# Varying a minibinder against a TIGR02444 family protein

A tyrosine stood out on the modelled target surface, offering a ring to pack against and a hydroxyl for hydrogen bonding. It belonged to a TIGR02444 family protein from Gammaproteobacteria, paired here with a three-helix minibinder of 63 residues. Every structure and binding outcome below came from computation, with no experimental measurement behind it.

Target sequence: MSIRPSILPSSLWGEPLWDYSVRVYGHKEVENIVLGLQDEYHANVDIILWCCWMDAEDICLSKEALDDVLITIDTVSQATLLKLREVRRYLKEAGSFTQVQAKVISKQLVNAELMVEKVLIHRLQDLTRRFAEVMEDREDPLSLTYYLDFLMIPDARQIAHLIRVASRGAQRTPIT

Starting binder: GGTFDDALDWIVDVVEEAEDADDGAGRDPWSISSRAIREARASSSPREREIGDVALERLDRLV

Backbone model:
Amino acid sequence: MSIRPSILPSSLWGEPLWDYSVRVYGHKEVENIVLGLQDEYHANVDIILWCCWMDAEDICLSKEALDDVLITIDTVSQATLLKLREVRRYLKEAGSFTQVQAKVISKQLVNAELMVEKVLIHRLQDLTRRFAEVMEDREDPLSLTYYLDFLMIPDARQIAHLIRVASRGAQRTPIT
Amino acid sequence: GGTFDDALDWIVDVVEEAEDADDGAGRDPWSISSRAIREARASSSPREREIGDVALERLDRLV
């Protein structure tokens, strides 16, 4: 019989996903692997970091919930982040604006991109709280490996392992 | 103005400097700022550590 702990979902993890993501994505080794996956296989960085976080916190979702989140978040990310980045690239390359005008507009776009990233990360954390399951036995691959397989990335288990090692081995002491 | 406006300016400057060095692949502002904040917070300079701390707090308060 499963024992349901407290109904206080915030106890599901020790570190909030945003804090984890800023810390982990700031490591050069993690960034290199993750951006390579984005460039070659269209992997979503937010989803990669979310999966890595869930694996580190021993959280899992059902297959159905995981698939729904993967599709929904990737769709929203492409509709927002991709387009904002394209507008910023245009400002730098096209010469349609003065350098001063482009800089002022780009500042607002950088802020907007960061805001969207945080909204998506908070959405992923909220969805995790809603759909997380207590595992008695683990028969499925860890979430990061599952996502990389979902994208048909070869050597998914090895790549997921490299990301996990990089995320743990390059950590510095958090500032309290 | 205030400290958070200064932190956003710092983040934008770091992002733009990194992108100016980019061969056209383009790295996203989140990866650039996250790494720059980590490096600033690990600095031997108390001033650089403070810049990194305020920038991290700015990211924490985006929405």

Each variant made substitutions in the working design, the highest-ranked binder up to that point.

## Glu19→Asp + Val63→Leu

Glu19→Asp in helix 1 and Val63→Leu at the C-terminus together ranked lower and were dropped. The shorter acid kept its salt bridge to target Arg88 but traded the one to Lys92 for a backbone hydrogen bond. Binder residue 63 stopped touching target Lys118.

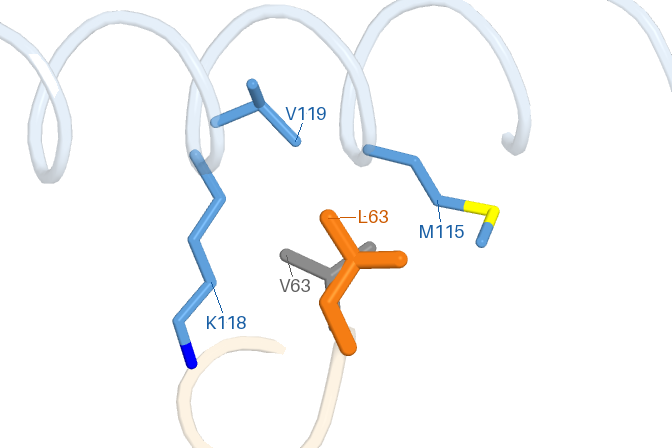
Val63→Leu, with the old side chain gray, the new one orange, and target Met115, Lys118 and Val119 blue. Only one of the repeated predictions is pictured each time, with dashes for its possible hydrogen bonds; the description keeps to bonds found in a majority of the models.

## Asp28→Pro + Trp30→Phe

Asp28→Pro in the first loop, with Trp30→Phe in helix 2, was predicted to be tolerated but was not adopted. Proline gave up a hydrogen bond to target Tyr25 while removing a negative charge near Glu117, possibly offsetting effects. Phenylalanine still lay against target Trp18, Tyr25 and Ile121 but missed Leu49 and Leu114.

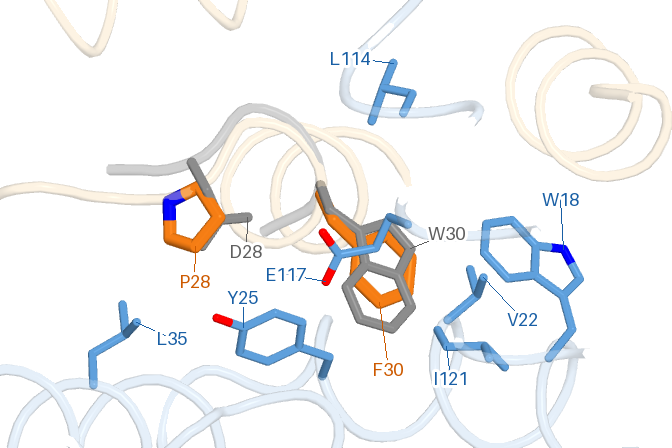
Asp28→Pro + Trp30→Phe among target Trp18, Tyr25, Glu117 and Ile121.

## Ser31→Gln

Ser31→Gln in helix 2 ranked higher and entered the working design. Serine had hydrogen-bonded to target Glu31. Glutamine bonded to target Gln38 instead and reached Val45 while staying against Tyr25, suggesting that a longer polar side chain fitted this space better.

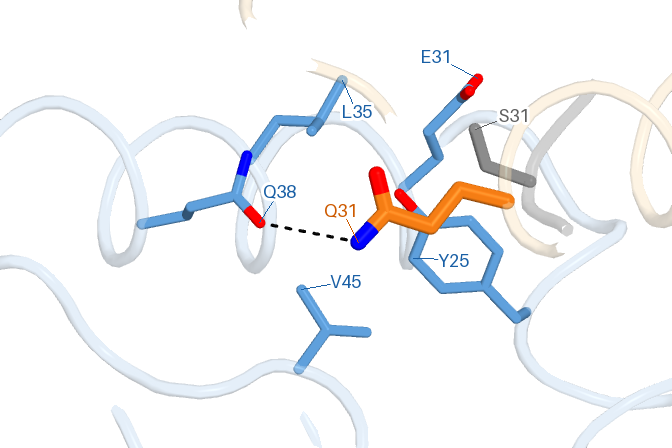
Ser31→Gln beside target Tyr25, Glu31, Gln38 and Val45.

## Asp5→Ser + Arg35→Glu

Asp5→Ser in helix 1 plus Arg35→Glu in helix 2 brought a large predicted loss and was discarded. The binder could not be placed reliably. Its Asp5 had only grazed target Lys107, whereas its Arg35 had paired with target Glu31. Charge reversal may have created repulsion, though neither substitution was tested alone.

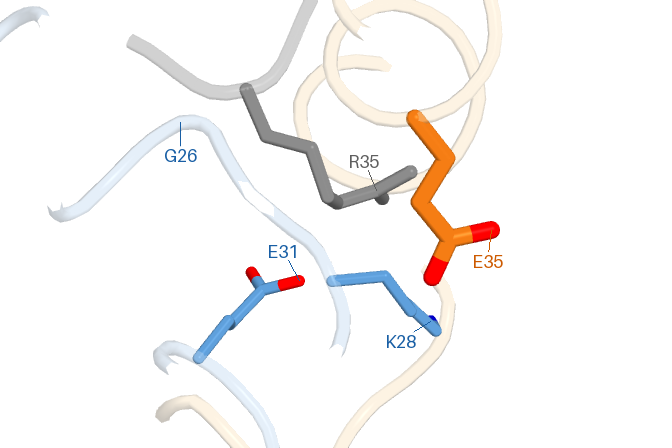
Arg35→Glu, laid onto the earlier pose, near target Gly26, Lys28 and Glu31.

## Leu59→Gly

Leu59→Gly in helix 3 was predicted to be severely damaging and was rejected. No dependable arrangement of the complex emerged. Leucine had rested on target Leu114, with a backbone hydrogen bond to Lys118, and flexible glycine may have loosened the helix supporting those contacts.

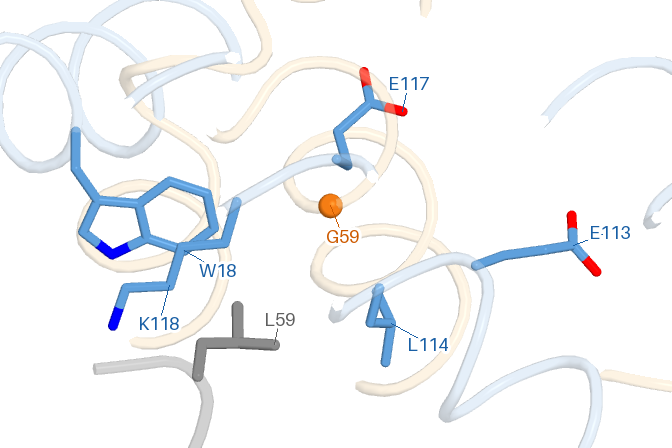
Leu59→Gly, overlaid on the earlier pose, with target Trp18, Leu114 and Lys118.

## Trp30→Tyr

Trp30→Tyr ranked lower, so tryptophan stayed in helix 2. Tyrosine hydrogen-bonded to the backbone of target Ser21 and Val22 but lost contact with Tyr25 and Leu49. The polar bonds apparently could not replace the broader ring's packing.

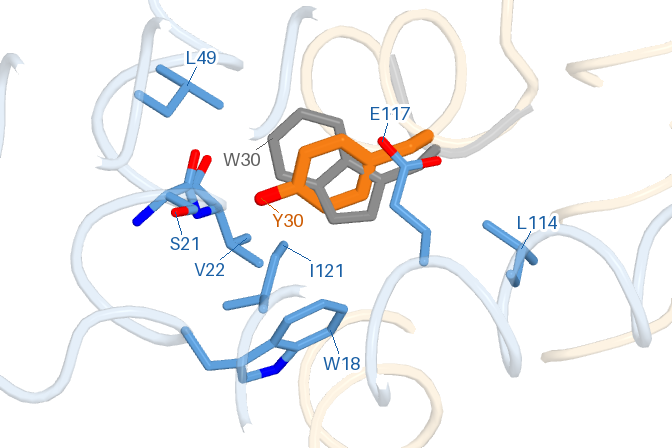
Trp30→Tyr surrounded by target Trp18, Ser21, Val22 and Leu49.

## Ser34→Leu

Ser34→Leu in helix 2 gave a large predicted gain and was carried forward. Serine had scarcely reached target Val22 and Tyr25, while leucine settled against both. Covering this hydrophobic patch probably outweighed the contacts lost elsewhere, including that of binder Pro29 with target Val110.

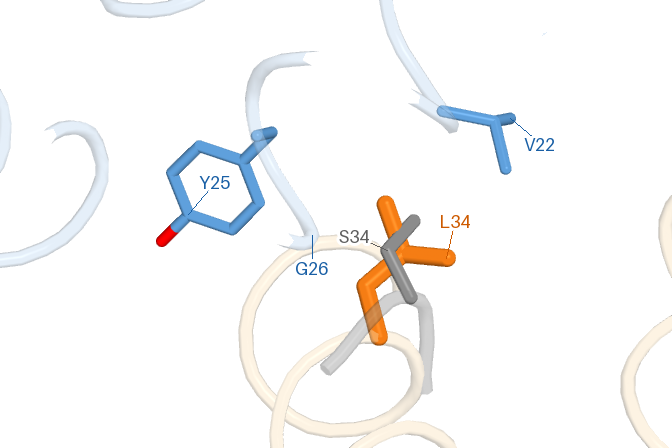
Ser34→Leu next to target Val22, Tyr25 and Gly26.

## Ala25→Val + Asp60→Asn

Ala25→Val in the first loop and Asp60→Asn in helix 3 left the ranking essentially unchanged and were not kept. Binder residue 25 had little target contact in either form. Asparagine preserved the hydrogen bonds to target Trp18 and Lys118, so these seemed not to require a charge.

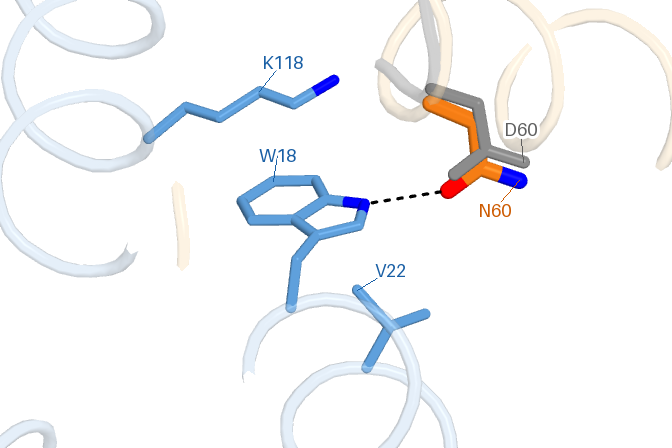
Asp60→Asn with target Trp18, Val22 and Lys118.

## Trp30→Phe + Gln31→Ser

The helix 2 pair Trp30→Phe + Gln31→Ser was predicted to be damaging and was set aside. The smaller ring no longer reached target Ser21, Tyr25 or Leu49, and serine lacked the hydrogen bond to Gln38. Either change could have contributed.

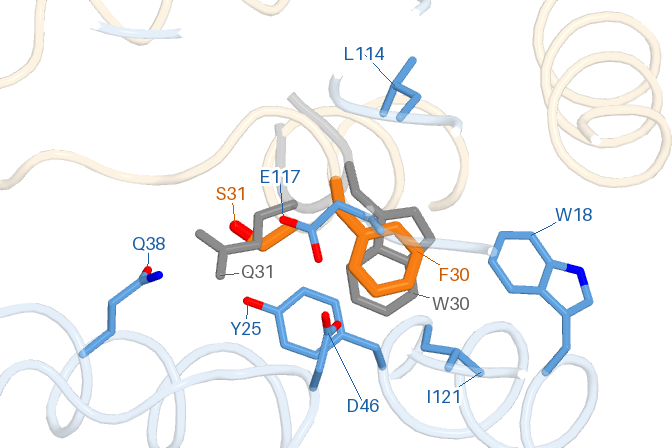
Trp30→Phe + Gln31→Ser near target Trp18, Tyr25, Gln38 and Ile121.

## Gln31→Ser

Gln31→Ser alone ranked lower, and glutamine remained. Serine still touched target Tyr25, but the bond to Gln38 disappeared, and binder Trp30 slipped off target Tyr25. The reversal supported a contribution from glutamine itself.

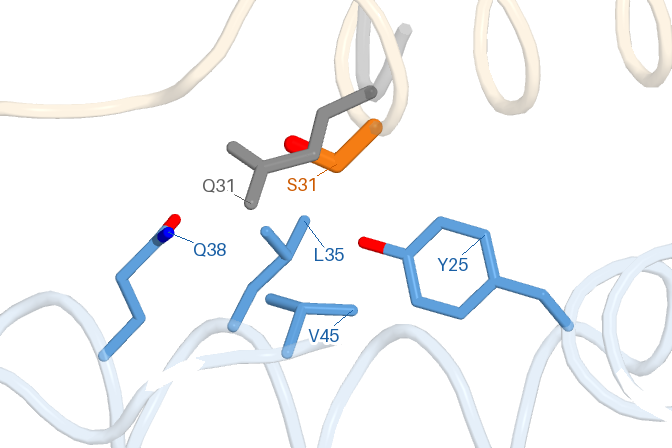
Gln31→Ser facing target Tyr25, Leu35, Gln38 and Val45.

## Asp28→Ser + Leu59→Gln

Asp28→Ser in the first loop, combined with Leu59→Gln in helix 3, was predicted to be advantageous, and both joined the working design. Serine replaced a like-charge encounter with target Glu117 by a hydrogen bond. Glutamine left target Leu114 but retained the backbone bond to Lys118. Relief of repulsion was a plausible cause, although it was not isolated.

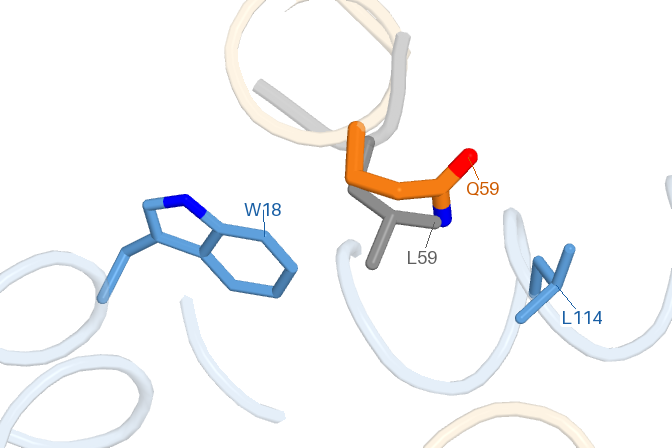
Leu59→Gln beside target Trp18 and Leu114.

## Arg27→Leu + Gln59→Asp

Arg27→Leu in the first loop with Gln59→Asp in helix 3 ranked far lower and was dropped. Leucine stayed on target Leu35 but forfeited the salt bridge to Asp39. Aspartate lost the backbone bond to target Lys118. Hydrogen bonds from binder Ser28 and Asp60 also vanished, suggesting a wider disturbance.

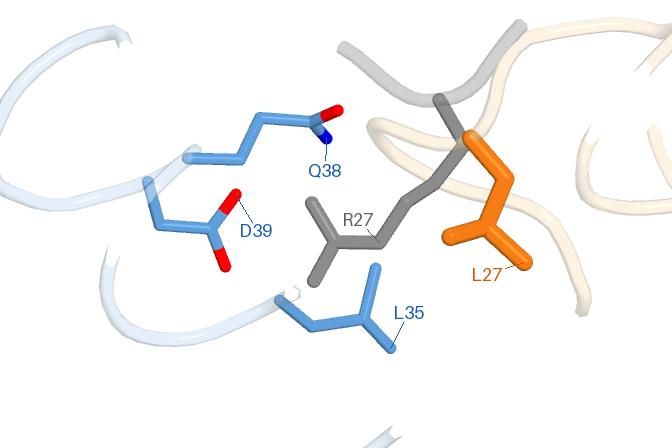
Arg27→Leu with target Leu35, Gln38 and Asp39.

## Arg38→Leu

Arg38→Leu in helix 2 ranked about level, leaving arginine in place. Leucine touched target Gly26 but gave up the salt bridge to Glu31. Binder Arg35 gained hydrogen bonds to the backbone of target Tyr25 and Gly26, perhaps compensating.

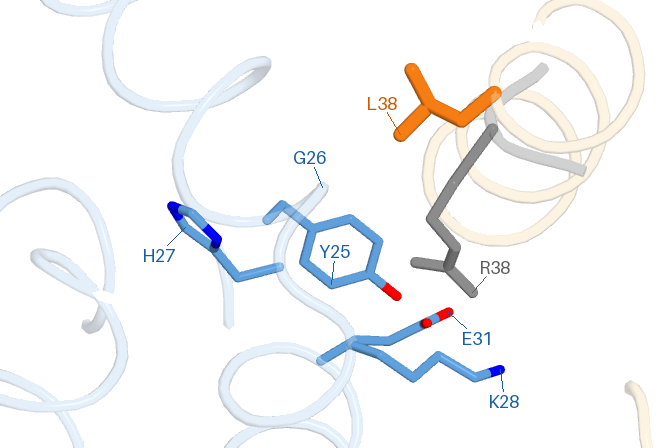
Arg38→Leu near target Gly26, Lys28 and Glu31.

## Leu8→Tyr

Leu8→Tyr in helix 1 produced a large predicted loss and was rejected. Tyrosine kept contact with target Asn111 but not Lys107. Salt bridges from binder Asp5, Asp13 and Glu16 to target Lys107 or Lys103 also broke, as though the bulky ring had displaced the helix.

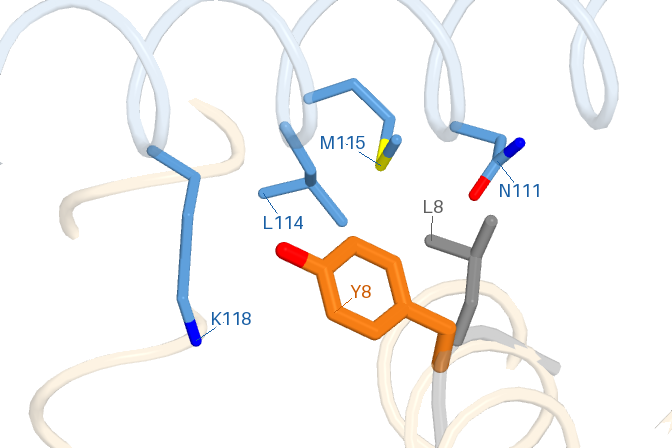
Leu8→Tyr, with the old binder laid onto the new pose, beside target Asn111, Leu114 and Met115.

## Gln31→Phe + Gln59→Tyr

With Gln31→Phe in helix 2 and Gln59→Tyr in helix 3, the variant ranked lower and was not retained. Phenylalanine reached target Val45, Asp46 and Leu49, and tyrosine met target Trp18 and Leu114. However, binder residues 31 and 26 lost their hydrogen bonds to target Gln38, which may have outweighed the added packing.

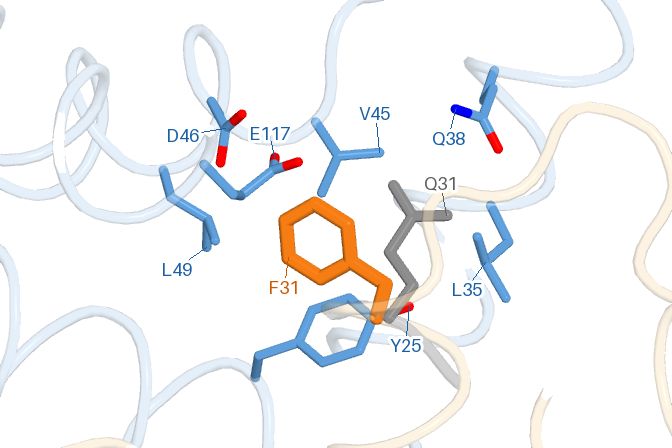
Gln31→Phe among target Tyr25, Gln38, Val45, Asp46 and Leu49.

## Leu8→Tyr + Pro29→Ile

Leu8→Tyr in helix 1 plus Pro29→Ile at the start of helix 2 was predicted to be strongly damaging and was discarded. The complex was too uncertain for its contacts to be read. Proline had lain against target Glu113 and Leu114, but tyrosine alone had already fared badly, so isoleucine's share remained unknown.

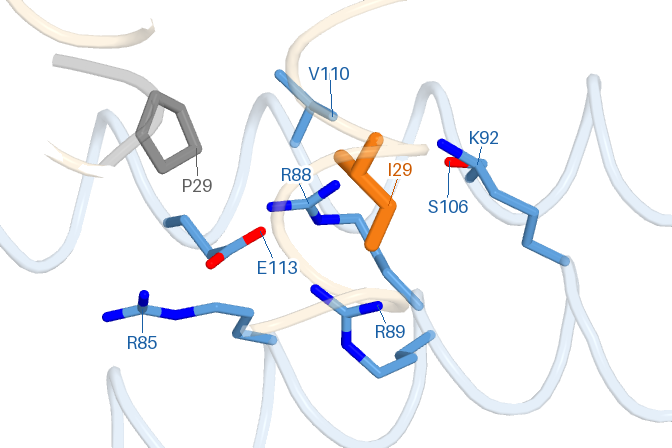
Pro29→Ile, placed on the earlier pose, near target Arg88, Val110 and Glu113.

## Glu16→Trp + Arg35→Tyr

Glu16→Trp in helix 1 and Arg35→Tyr in helix 2 were predicted to be tolerated together, and the working design stood. Salt bridges to target Lys103 and Glu31 gave way to packing against those same residues, with tryptophan also reaching target Lys92 and Ala102. The exchange appeared roughly even.

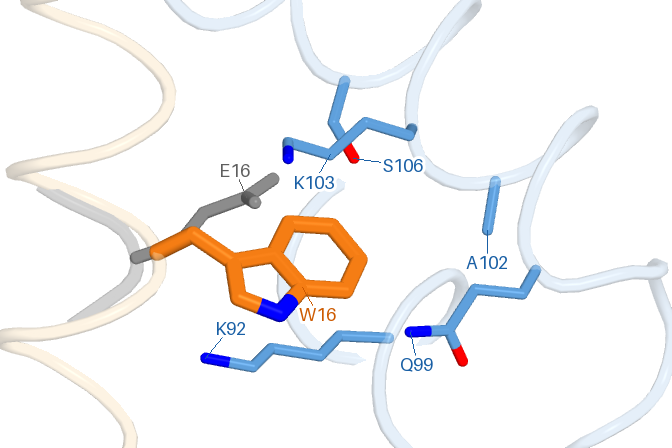
Glu16→Trp alongside target Lys92, Ala102, Lys103 and Ser106.

## Asp28→Ser + Ser31→Gln + Ser34→Leu + Leu59→Gln

The best design overall carried these four substitutions. It ranked far higher than the start, and its interface was predicted with confidence.

Final binder: GGTFDDALDWIVDVVEEAEDADDGAGRSPWQISLRAIREARASSSPREREIGDVALERQDRLV

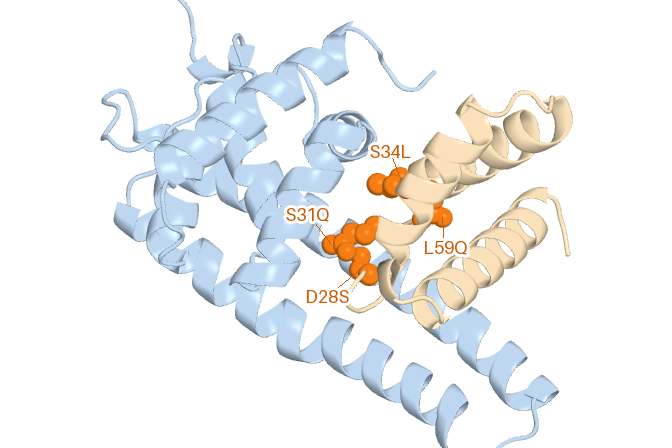
The final complex, with the target pale blue, the binder pale orange and the side chains that differ from the start as orange spheres.

At the centre of the site, the predictions favored hydrophobic packing from helix 2 around target Tyr25. Binder Leu34 covered target Val22 and Tyr25, while binder Trp30 spanned target Trp18, Leu49 and Ile121. Beside them, the models preferred neutral hydrogen-bonding side chains: binder Gln31 toward target Gln38 and, tested only together with Gln59, binder Ser28 toward target Glu117.

Around that centre, the favored design kept binder Leu8 and the helix 1 acids facing target Arg88, Lys92, Lys103 and Lys107. Binder arginines met target Glu31 and Asp39, although some salt bridges appeared replaceable.

In the binder, the predictions argued against tyrosine at 8 or 30, serine at 31 and glycine at 59. On the weaker evidence of paired substitutions, they also disfavored acids at 35 or 59 and aromatic rings at both 31 and 59.